# Mutations in a minibinder against phosphopantetheine adenylyltransferase

The target was phosphopantetheine adenylyltransferase from Brucella abortus biovar 1.

Target sequence: MTIAIYAGSFDPVTNGHIDVLKGALRLADQVIVAIGMHPGKKPLFSFDERVALIEASAKAVLHKDAARVSVIAFDGLVIDAARKHGAQLMVRGLRDGTDLDYEMQMAGMNGTMAPELQTVFLPADPAVRTITATLVRQIASMGGDIKPFVPVAVAAALNTKFKS

Starting binder sequence: SEESMRLRLYAHQLLTMVDLDGDGFITKEEVLAYVRERFGDPDDEELAYLENLWASIAEHYRRRYGNQ

Here is the predicted structure of the unmutated complex.
Amino acid sequence: MTIAIYAGSFDPVTNGHIDVLKGALRLADQVIVAIGMHPGKKPLFSFDERVALIEASAKAVLHKDAARVSVIAFDGLVIDAARKHGAQLMVRGLRDGTDLDYEMQMAGMNGTMAPELQTVFLPADPAVRTITATLVRQIASMGGDIKPFVPVAVAAALNTKFKS
Amino acid sequence: SEESMRLRLYAHQLLTMVDLDGDGFITKEEVLAYVRERFGDPDDEELAYLENLWASIAEHYRRRYGNQ
């Protein structure tokens, strides 16, 4: 059994994240979505909200394959979370060449520290390449239409967050 | 050392996850605070790495999202 880990903030999960998740499911039998408990600003969605949105979106988009997806929290290094949960693959999405420099540096350090863990880069489908959670939150905050960029459950949740 | 590499990786991971998936507004002081909490005070080489990383991420953010 091959297990992949896919780490991120997922605040919220977007169609870009779902595209990467679909690709990871082609590479591994199980995919762990690992939500980073990063110390920055307050997230738009709580941890429990992010889990619920990922689970609902996976079910709606992936159907039976949603059973191969699980969600965890982590607050340290992804390599430690990968080891703790028995993952062999660390999956990252790539949108463009500017991301590649940072991702290659991180993959190099991860590979030195945990040579048993393989980083795999999945290039973004052109249709979702520009989608980020940051952009989605900004569009939603201004009353814009976010339906093209996110799963249905996420669109509903964003509309609720930004209603008066 | 391994601990130093883990410190640098953690900082890199924080900035990458915030910049690519989050709101992109984590401050240098916030990164330093989180590094100190987990790894203790960085040494001079670690601080130099973090300064260069921060400058690089700030430039990347400016190009992707406009002015800093």

All structures, and the effect of every mutation on binding, were computed rather than measured.

Step 1. Binder leucine 20 to phenylalanine in helix 1, with phenylalanine 25 to methionine in the following loop: no change in predicted binding. Leu20 had only grazed target Arg95 and Asp99, whereas the larger ring packed against target Val20, Gly93, Leu94, Arg95 and Ala124. Position 25 still just brushed target Lys41. The added packing brought no net benefit, and the starting design remained the baseline.

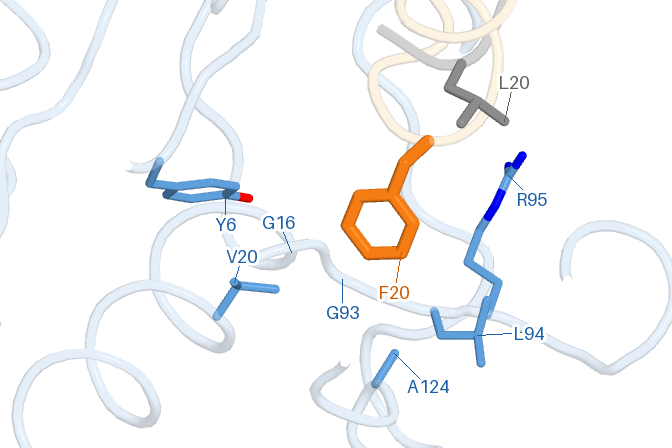
Leucine 20 to phenylalanine, with the old side chain in gray, the new one in orange, and target residues including Val20, Leu94 and Arg95 in blue. Throughout, dashed lines are the polar contacts of just the one model drawn; a bond that most other predictions lack is treated as absent in the text.

Step 2. With glutamate 2 to aspartate in helix 1 and tyrosine 34 to tryptophan in helix 2, modelled engagement with the target remained steady. The shorter Asp2 hardly reached target Met113. Trp34 gave up packing and a hydrogen bond at target Pro39 to lie against target His38, Gly40 and Lys41, possibly an even trade. Neither mutation was kept.

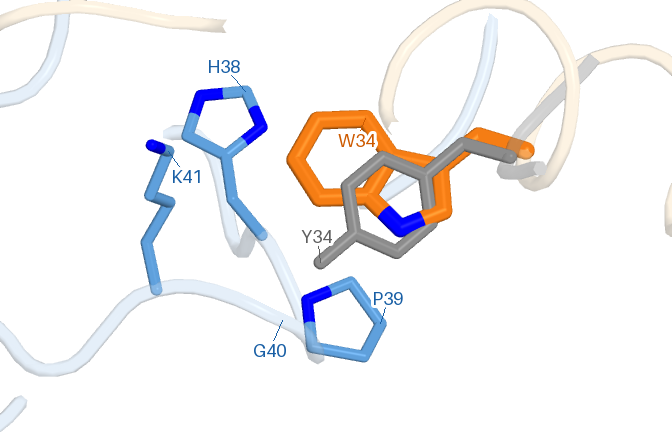
Tyrosine 34 to tryptophan, with target His38, Pro39, Gly40 and Lys41.

Step 3. Predicted affinity stayed the same for phenylalanine 25 to glutamine in the loop, with tyrosine 65 to alanine in helix 3. The backbone of Gln25 gained a hydrogen bond to target Lys41, while position 65 had no lasting target contact in either form. Neither aromatic ring seemed important to the interface, and the baseline stood.

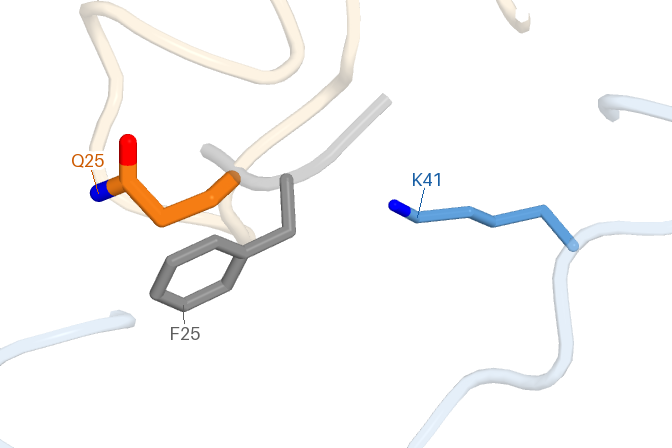
Phenylalanine 25 to glutamine, with target Lys41.

Step 4. The binder with valine 18 to threonine, in helix 1, matched the baseline in predicted binding. Threonine, similar in shape but more polar, loosened the packing on target His38, while binder Asp23 gained a salt bridge to target Arg137. These changes may have offset each other or mattered little. Valine was retained.

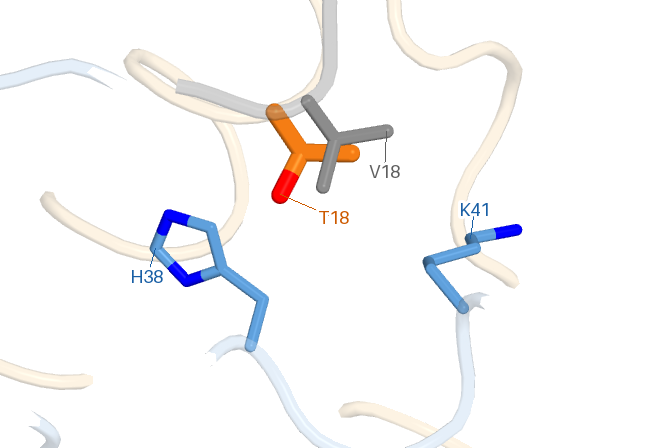
Valine 18 to threonine, with target His38 and Lys41.

Step 5. Next came glutamate 2 to arginine and tyrosine 34 to glutamine, which did not change predicted binding. Arg2 still packed on target Met113 and added a hydrogen bond to its backbone, but brought a positive charge near target Arg83. Gln34 stayed against target Pro39 without the tyrosine's hydrogen bond. The pair was not carried forward.

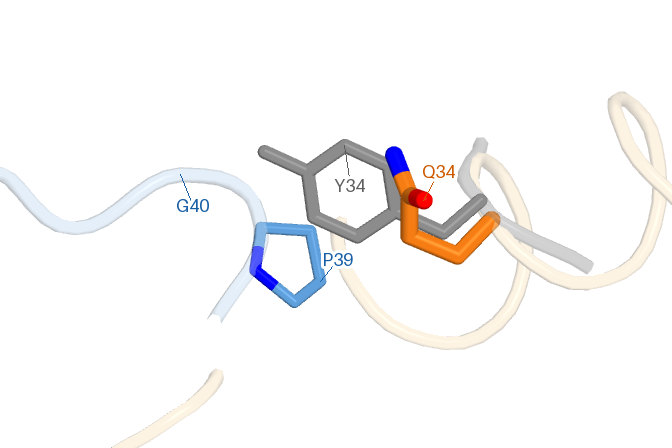
Tyrosine 34 to glutamine, with target Pro39 and Gly40.

Step 6. Glutamine 13 to histidine and leucine 20 to tyrosine, both in helix 1: a worse predicted binder. The variant could not be placed reliably on the target, so its contacts were unknown. Gln13 had hydrogen-bonded to the backbone of target Gly76 and Val78, an arrangement that a histidine ring may not reproduce, although Tyr20 could also have contributed. Both were dropped.

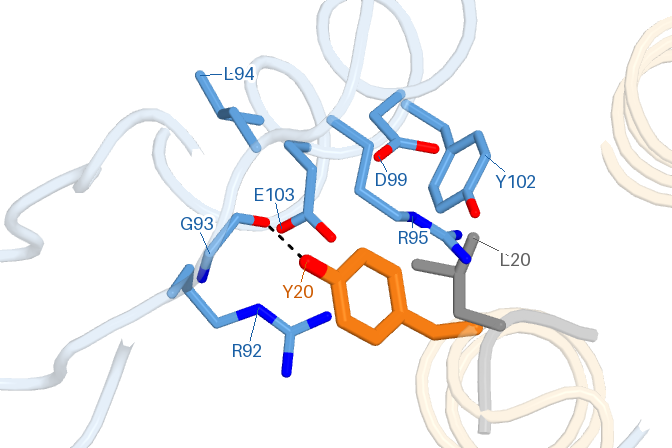
Leucine 20 to tyrosine, with target Arg92, Arg95, Asp99, Tyr102 and Glu103.

Step 7. With arginine 6 to lysine in helix 1 and tyrosine 34 to alanine, predicted engagement held steady. Lys6 preserved the packing on target Leu77 and Met113 but lost the salt bridge to target Asp80. Ala34 still touched target Pro39, without a hydrogen bond. New hydrogen bonds from the binder's loop to target Ser9, His17 and Ala133 may have compensated. The baseline was unchanged.

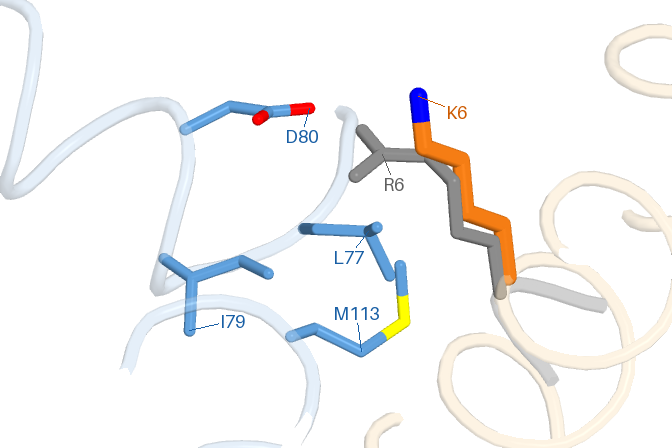
Arginine 6 to lysine, with target Leu77, Ile79, Asp80 and Met113.

Step 8. Predicted affinity stayed level for methionine 5 to serine in helix 1, with arginine 38 to lysine in helix 2. The small serine kept contact with target Met113 but lost target Thr112. Lys38 formed a salt bridge and a hydrogen bond with target Asp75, which the arginine had only skimmed. Gains and losses apparently balanced, and neither mutation was adopted.

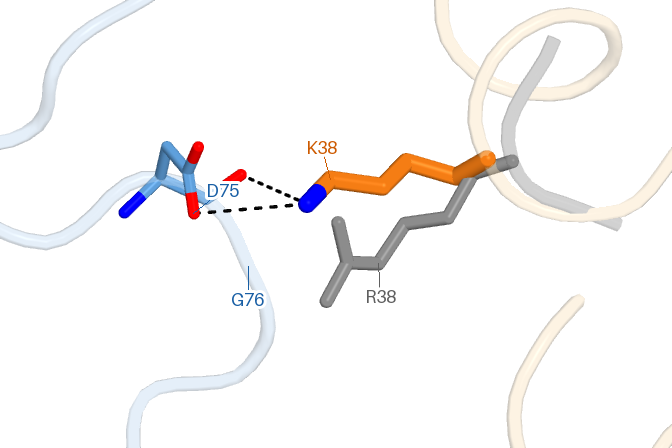
Arginine 38 to lysine, with target Asp75 and Gly76.

Step 9. The binder with threonine 16 to valine in helix 1 and aspartate 23 to glutamate in the loop was predicted to outbind the baseline. Val16, with a methyl in place of a hydroxyl, packed on target Tyr102 as well as Met106. Asp23 had scarcely met target Thr134 and Arg137; Glu23 hydrogen-bonded to both through its backbone, packed on target Ser9 and hydrogen-bonded to target His17. Either the nonpolar packing or the better-anchored loop could explain the gain. This became the baseline.

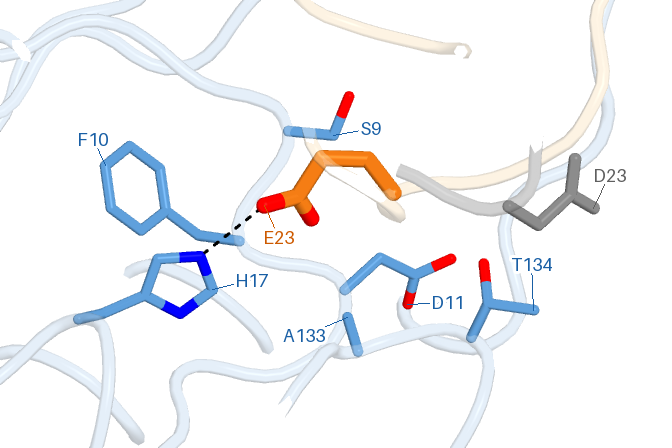
Aspartate 23 to glutamate, with the old binder laid onto the new pose beside target Ser9, His17 and Thr134.

Step 10. Tyrosine 34 to aspartate was tried alone and did not alter predicted binding. In the new baseline, Tyr34 packed on target His38 and Gly40 and hydrogen-bonded to the backbone of target Lys41. Asp34 touched only target Pro39, while binder Leu14 picked up target His38. Position 34 appeared tolerant of both size and charge, and tyrosine stayed.

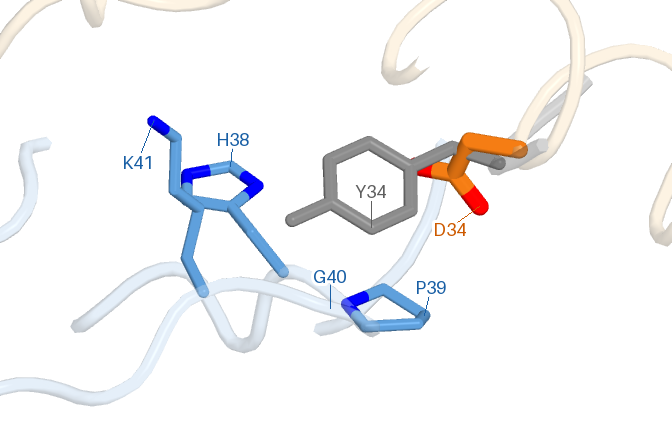
Tyrosine 34 to aspartate, with target His38, Pro39, Gly40 and Lys41.

Step 11. Valine 16 to glutamate and leucine 20 to valine: a worse binder in the prediction. Glu16 kept its packing and formed a salt bridge with target Arg92, but put a negative charge near target Glu103 and the nonpolar Met106. The shorter Val20 lost the leucine's packing on target Tyr102 and its backbone hydrogen bond to target Arg95. Either mutation could have been costly, and both were discarded.

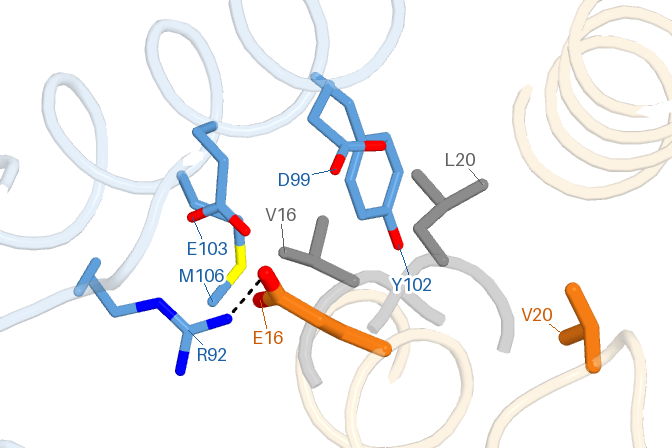
Valine 16 to glutamate and leucine 20 to valine, with target Arg92, Tyr102, Glu103 and Met106.

Step 12. With isoleucine 57 to phenylalanine in helix 3, modelled engagement intensified. Both side chains packed on target Tyr102, so the gain involved no new partner. An aromatic ring plausibly offered the tyrosine a broader surface than the branched isoleucine had. As the only mutation, Phe57 could be credited directly, and it entered the baseline.

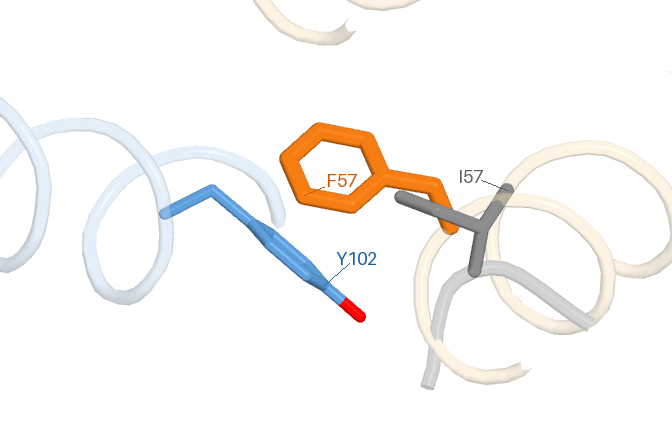
Isoleucine 57 to phenylalanine, with target Tyr102.

Step 13. Predicted affinity was unchanged for histidine 12 to leucine in helix 1, with glutamate 23 to serine. Leu12 packed on target Gln105 and Met106 but lost target Met109 and the hydrogen bond to the backbone of target Tyr102. Ser23 retained just a backbone hydrogen bond to target Arg137. The glutamate's salt bridge to that residue disappeared, but so did a possible repulsion from target Asp11. Neither mutation was kept.

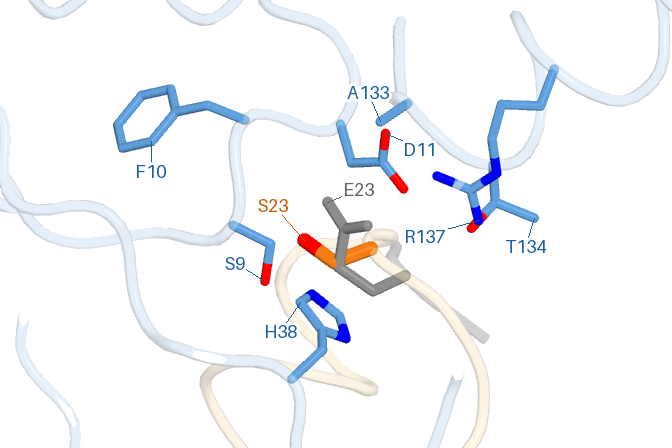
Glutamate 23 to serine, with target Ser9, Asp11, Thr134 and Arg137.

Step 14. The binder with glutamate 2 to methionine and glutamine 13 to isoleucine was predicted to underperform the baseline by a wide margin. No trustworthy bound arrangement emerged. Position 2 had already tolerated aspartate and arginine, so the likelier cause was Ile13, whose side chain cannot hydrogen-bond to the backbone of target Gly76 and Val78. The variant was set aside.

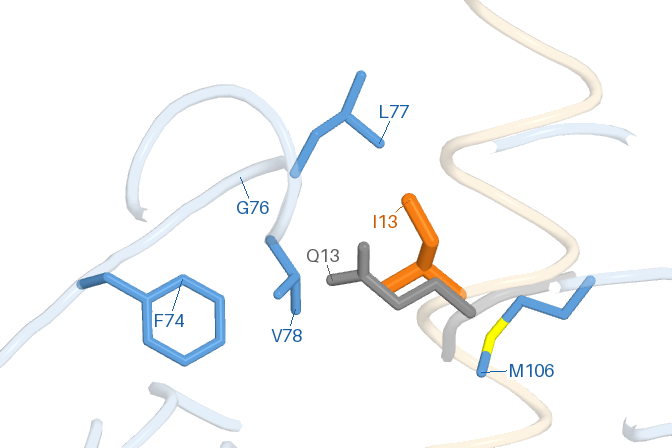
Glutamine 13 to isoleucine, with the variant laid onto the earlier design's pose beside target Gly76, Leu77, Val78 and Met106.

Step 15. Then came methionine 17 to phenylalanine in helix 1 and arginine 38 to methionine, which left predicted binding as it was. Phe17 stayed on target Ala7 and exchanged target Gly8 and Phe74 for Arg92. The uncharged Met38 lost the salt bridge that Arg38 made with target Asp75 in this baseline, suggesting that the bridge was dispensable. The baseline stood.

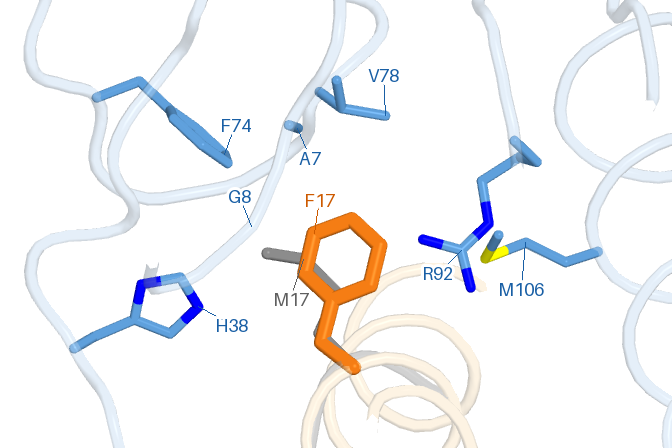
Methionine 17 to phenylalanine, with target Ala7, Gly8, Phe74 and Arg92.

Step 16. Histidine 12 to methionine and valine 18 to serine: a better predicted binder. Met12 gave up the hydrogen bond to the backbone of target Tyr102 but kept the packing on target Gln105, Met106 and, unlike leucine, Met109. Its flexible, nonpolar chain may have suited this methionine-rich patch. Ser18 lost a faint contact with target His38, and binder Leu9 gained packing on target Met113. The two mutations, whose effects were not separated, joined the baseline.

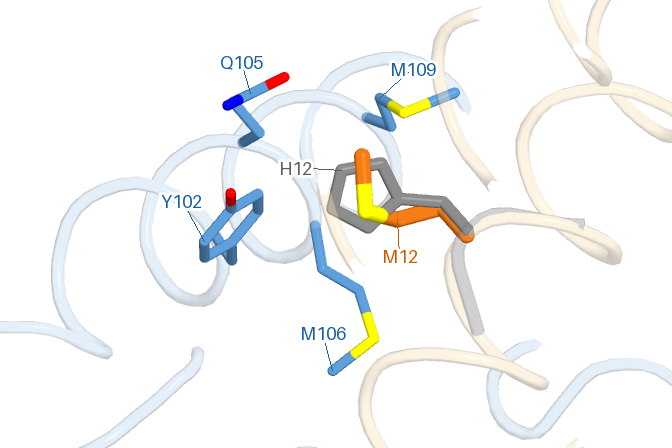
Histidine 12 to methionine, with target Tyr102, Gln105, Met106 and Met109.

Step 17. With glutamine 13 to isoleucine and aspartate 21 to tyrosine, predicted engagement faded sharply. Ile13 kept only the packing on target Leu77, losing the glutamine's hydrogen bonds. At the end of helix 1, Asp21 had made a salt bridge with target Arg92 and a backbone hydrogen bond to target Arg95, whereas Tyr21 merely brushed target Ser9. Binder Leu20 also lost its hold on target Arg95 and Tyr102. Losing polar anchors at both sites probably explained the drop, and the pair was rejected.

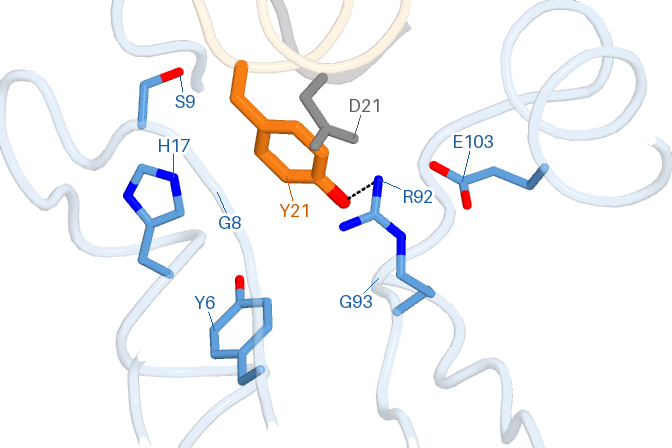
Aspartate 21 to tyrosine, with target Ser9, Arg92 and Glu103.

Step 18. Predicted affinity went down for serine 18 to isoleucine with glutamate 23 to glutamine. Ile18 made only glancing contact with target His38. Gln23 lost the packing on target Ser9 and the hydrogen bonds to target His17, Thr134 and Arg137. Since neutral serine had been tolerated here while keeping its backbone bond to target Arg137, a loosened loop seemed a better explanation than lost charge alone, though Ile18 may have contributed. Neither was kept.

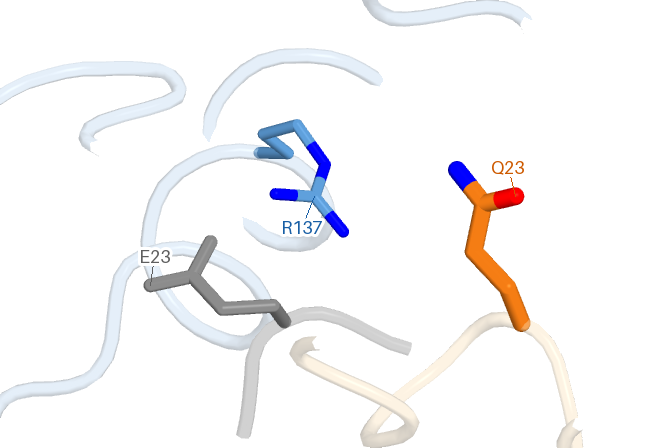
Glutamate 23 to glutamine, with the old binder laid onto the new pose beside target Arg137.

Step 19. Leucine 14 to lysine and aspartate 19 to valine were made together in helix 1, and they helped predicted binding. Their own contacts did not explain why: before and after, position 14 only grazed target His38 and position 19 had no stable target partner. Binder Glu23 gained hydrogen bonds to the side chain and backbone of target Ser9, so the effect may have been indirect. Both were carried forward.

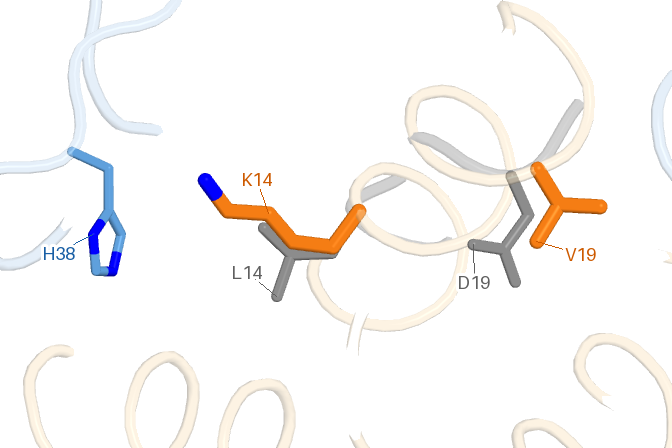
Leucine 14 to lysine and aspartate 19 to valine, with target His38.

The design from step 19 was the best overall, with a confidently modelled interface and far better predicted binding than the start. It carried the new residues Met12, Lys14, Val16, Ser18, Val19, Glu23 and Phe57.

Final binder sequence: SEESMRLRLYAMQKLVMSVLDGEGFITKEEVLAYVRERFGDPDDEELAYLENLWASFAEHYRRRYGNQ

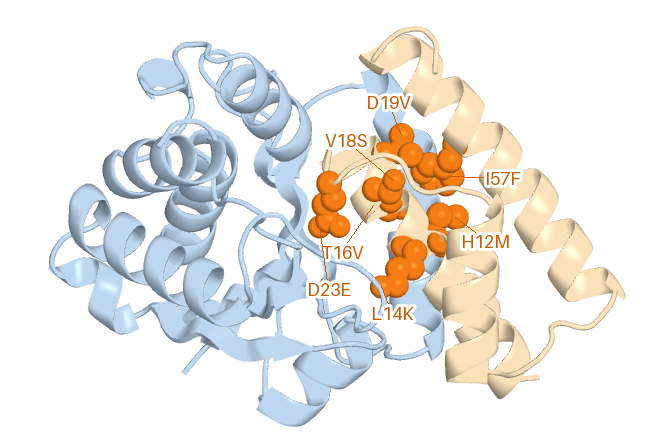
The whole final complex, with the target in pale blue, the binder in pale orange and the side chains that differ from the start as orange spheres.

For this target, the predictions favored a largely nonpolar face on helix 1, with binder Met5, Leu9, Met12 and Val16 covering target Leu77, Met106, Met109 and Met113. Within that face they favored glutamine at position 13, whose amide bonded to the backbone of target Gly76 and Val78. Every variant that replaced it fared worse, though each carried a second mutation. On helix 3, an aromatic ring at position 57 against target Tyr102 was the one gain traced to a single mutation.

Around this core, the favored design paired binder Asp21 with target Arg92 and held the loop against target Ser9 and Arg137 through binder Glu23. Binder His60 and Arg64 made polar contacts with target Asp99 but were never varied. Binder positions 2, 25, 34 and 38 accepted quite different side chains with little predicted effect. The predictions argued against replacing Gln13 and, more tentatively because the mutations came in pairs, against an acid at position 16, a shorter side chain at 20, a bulky neutral one at 21, or any change at 23 that cost the loop its backbone hydrogen bonds to the target.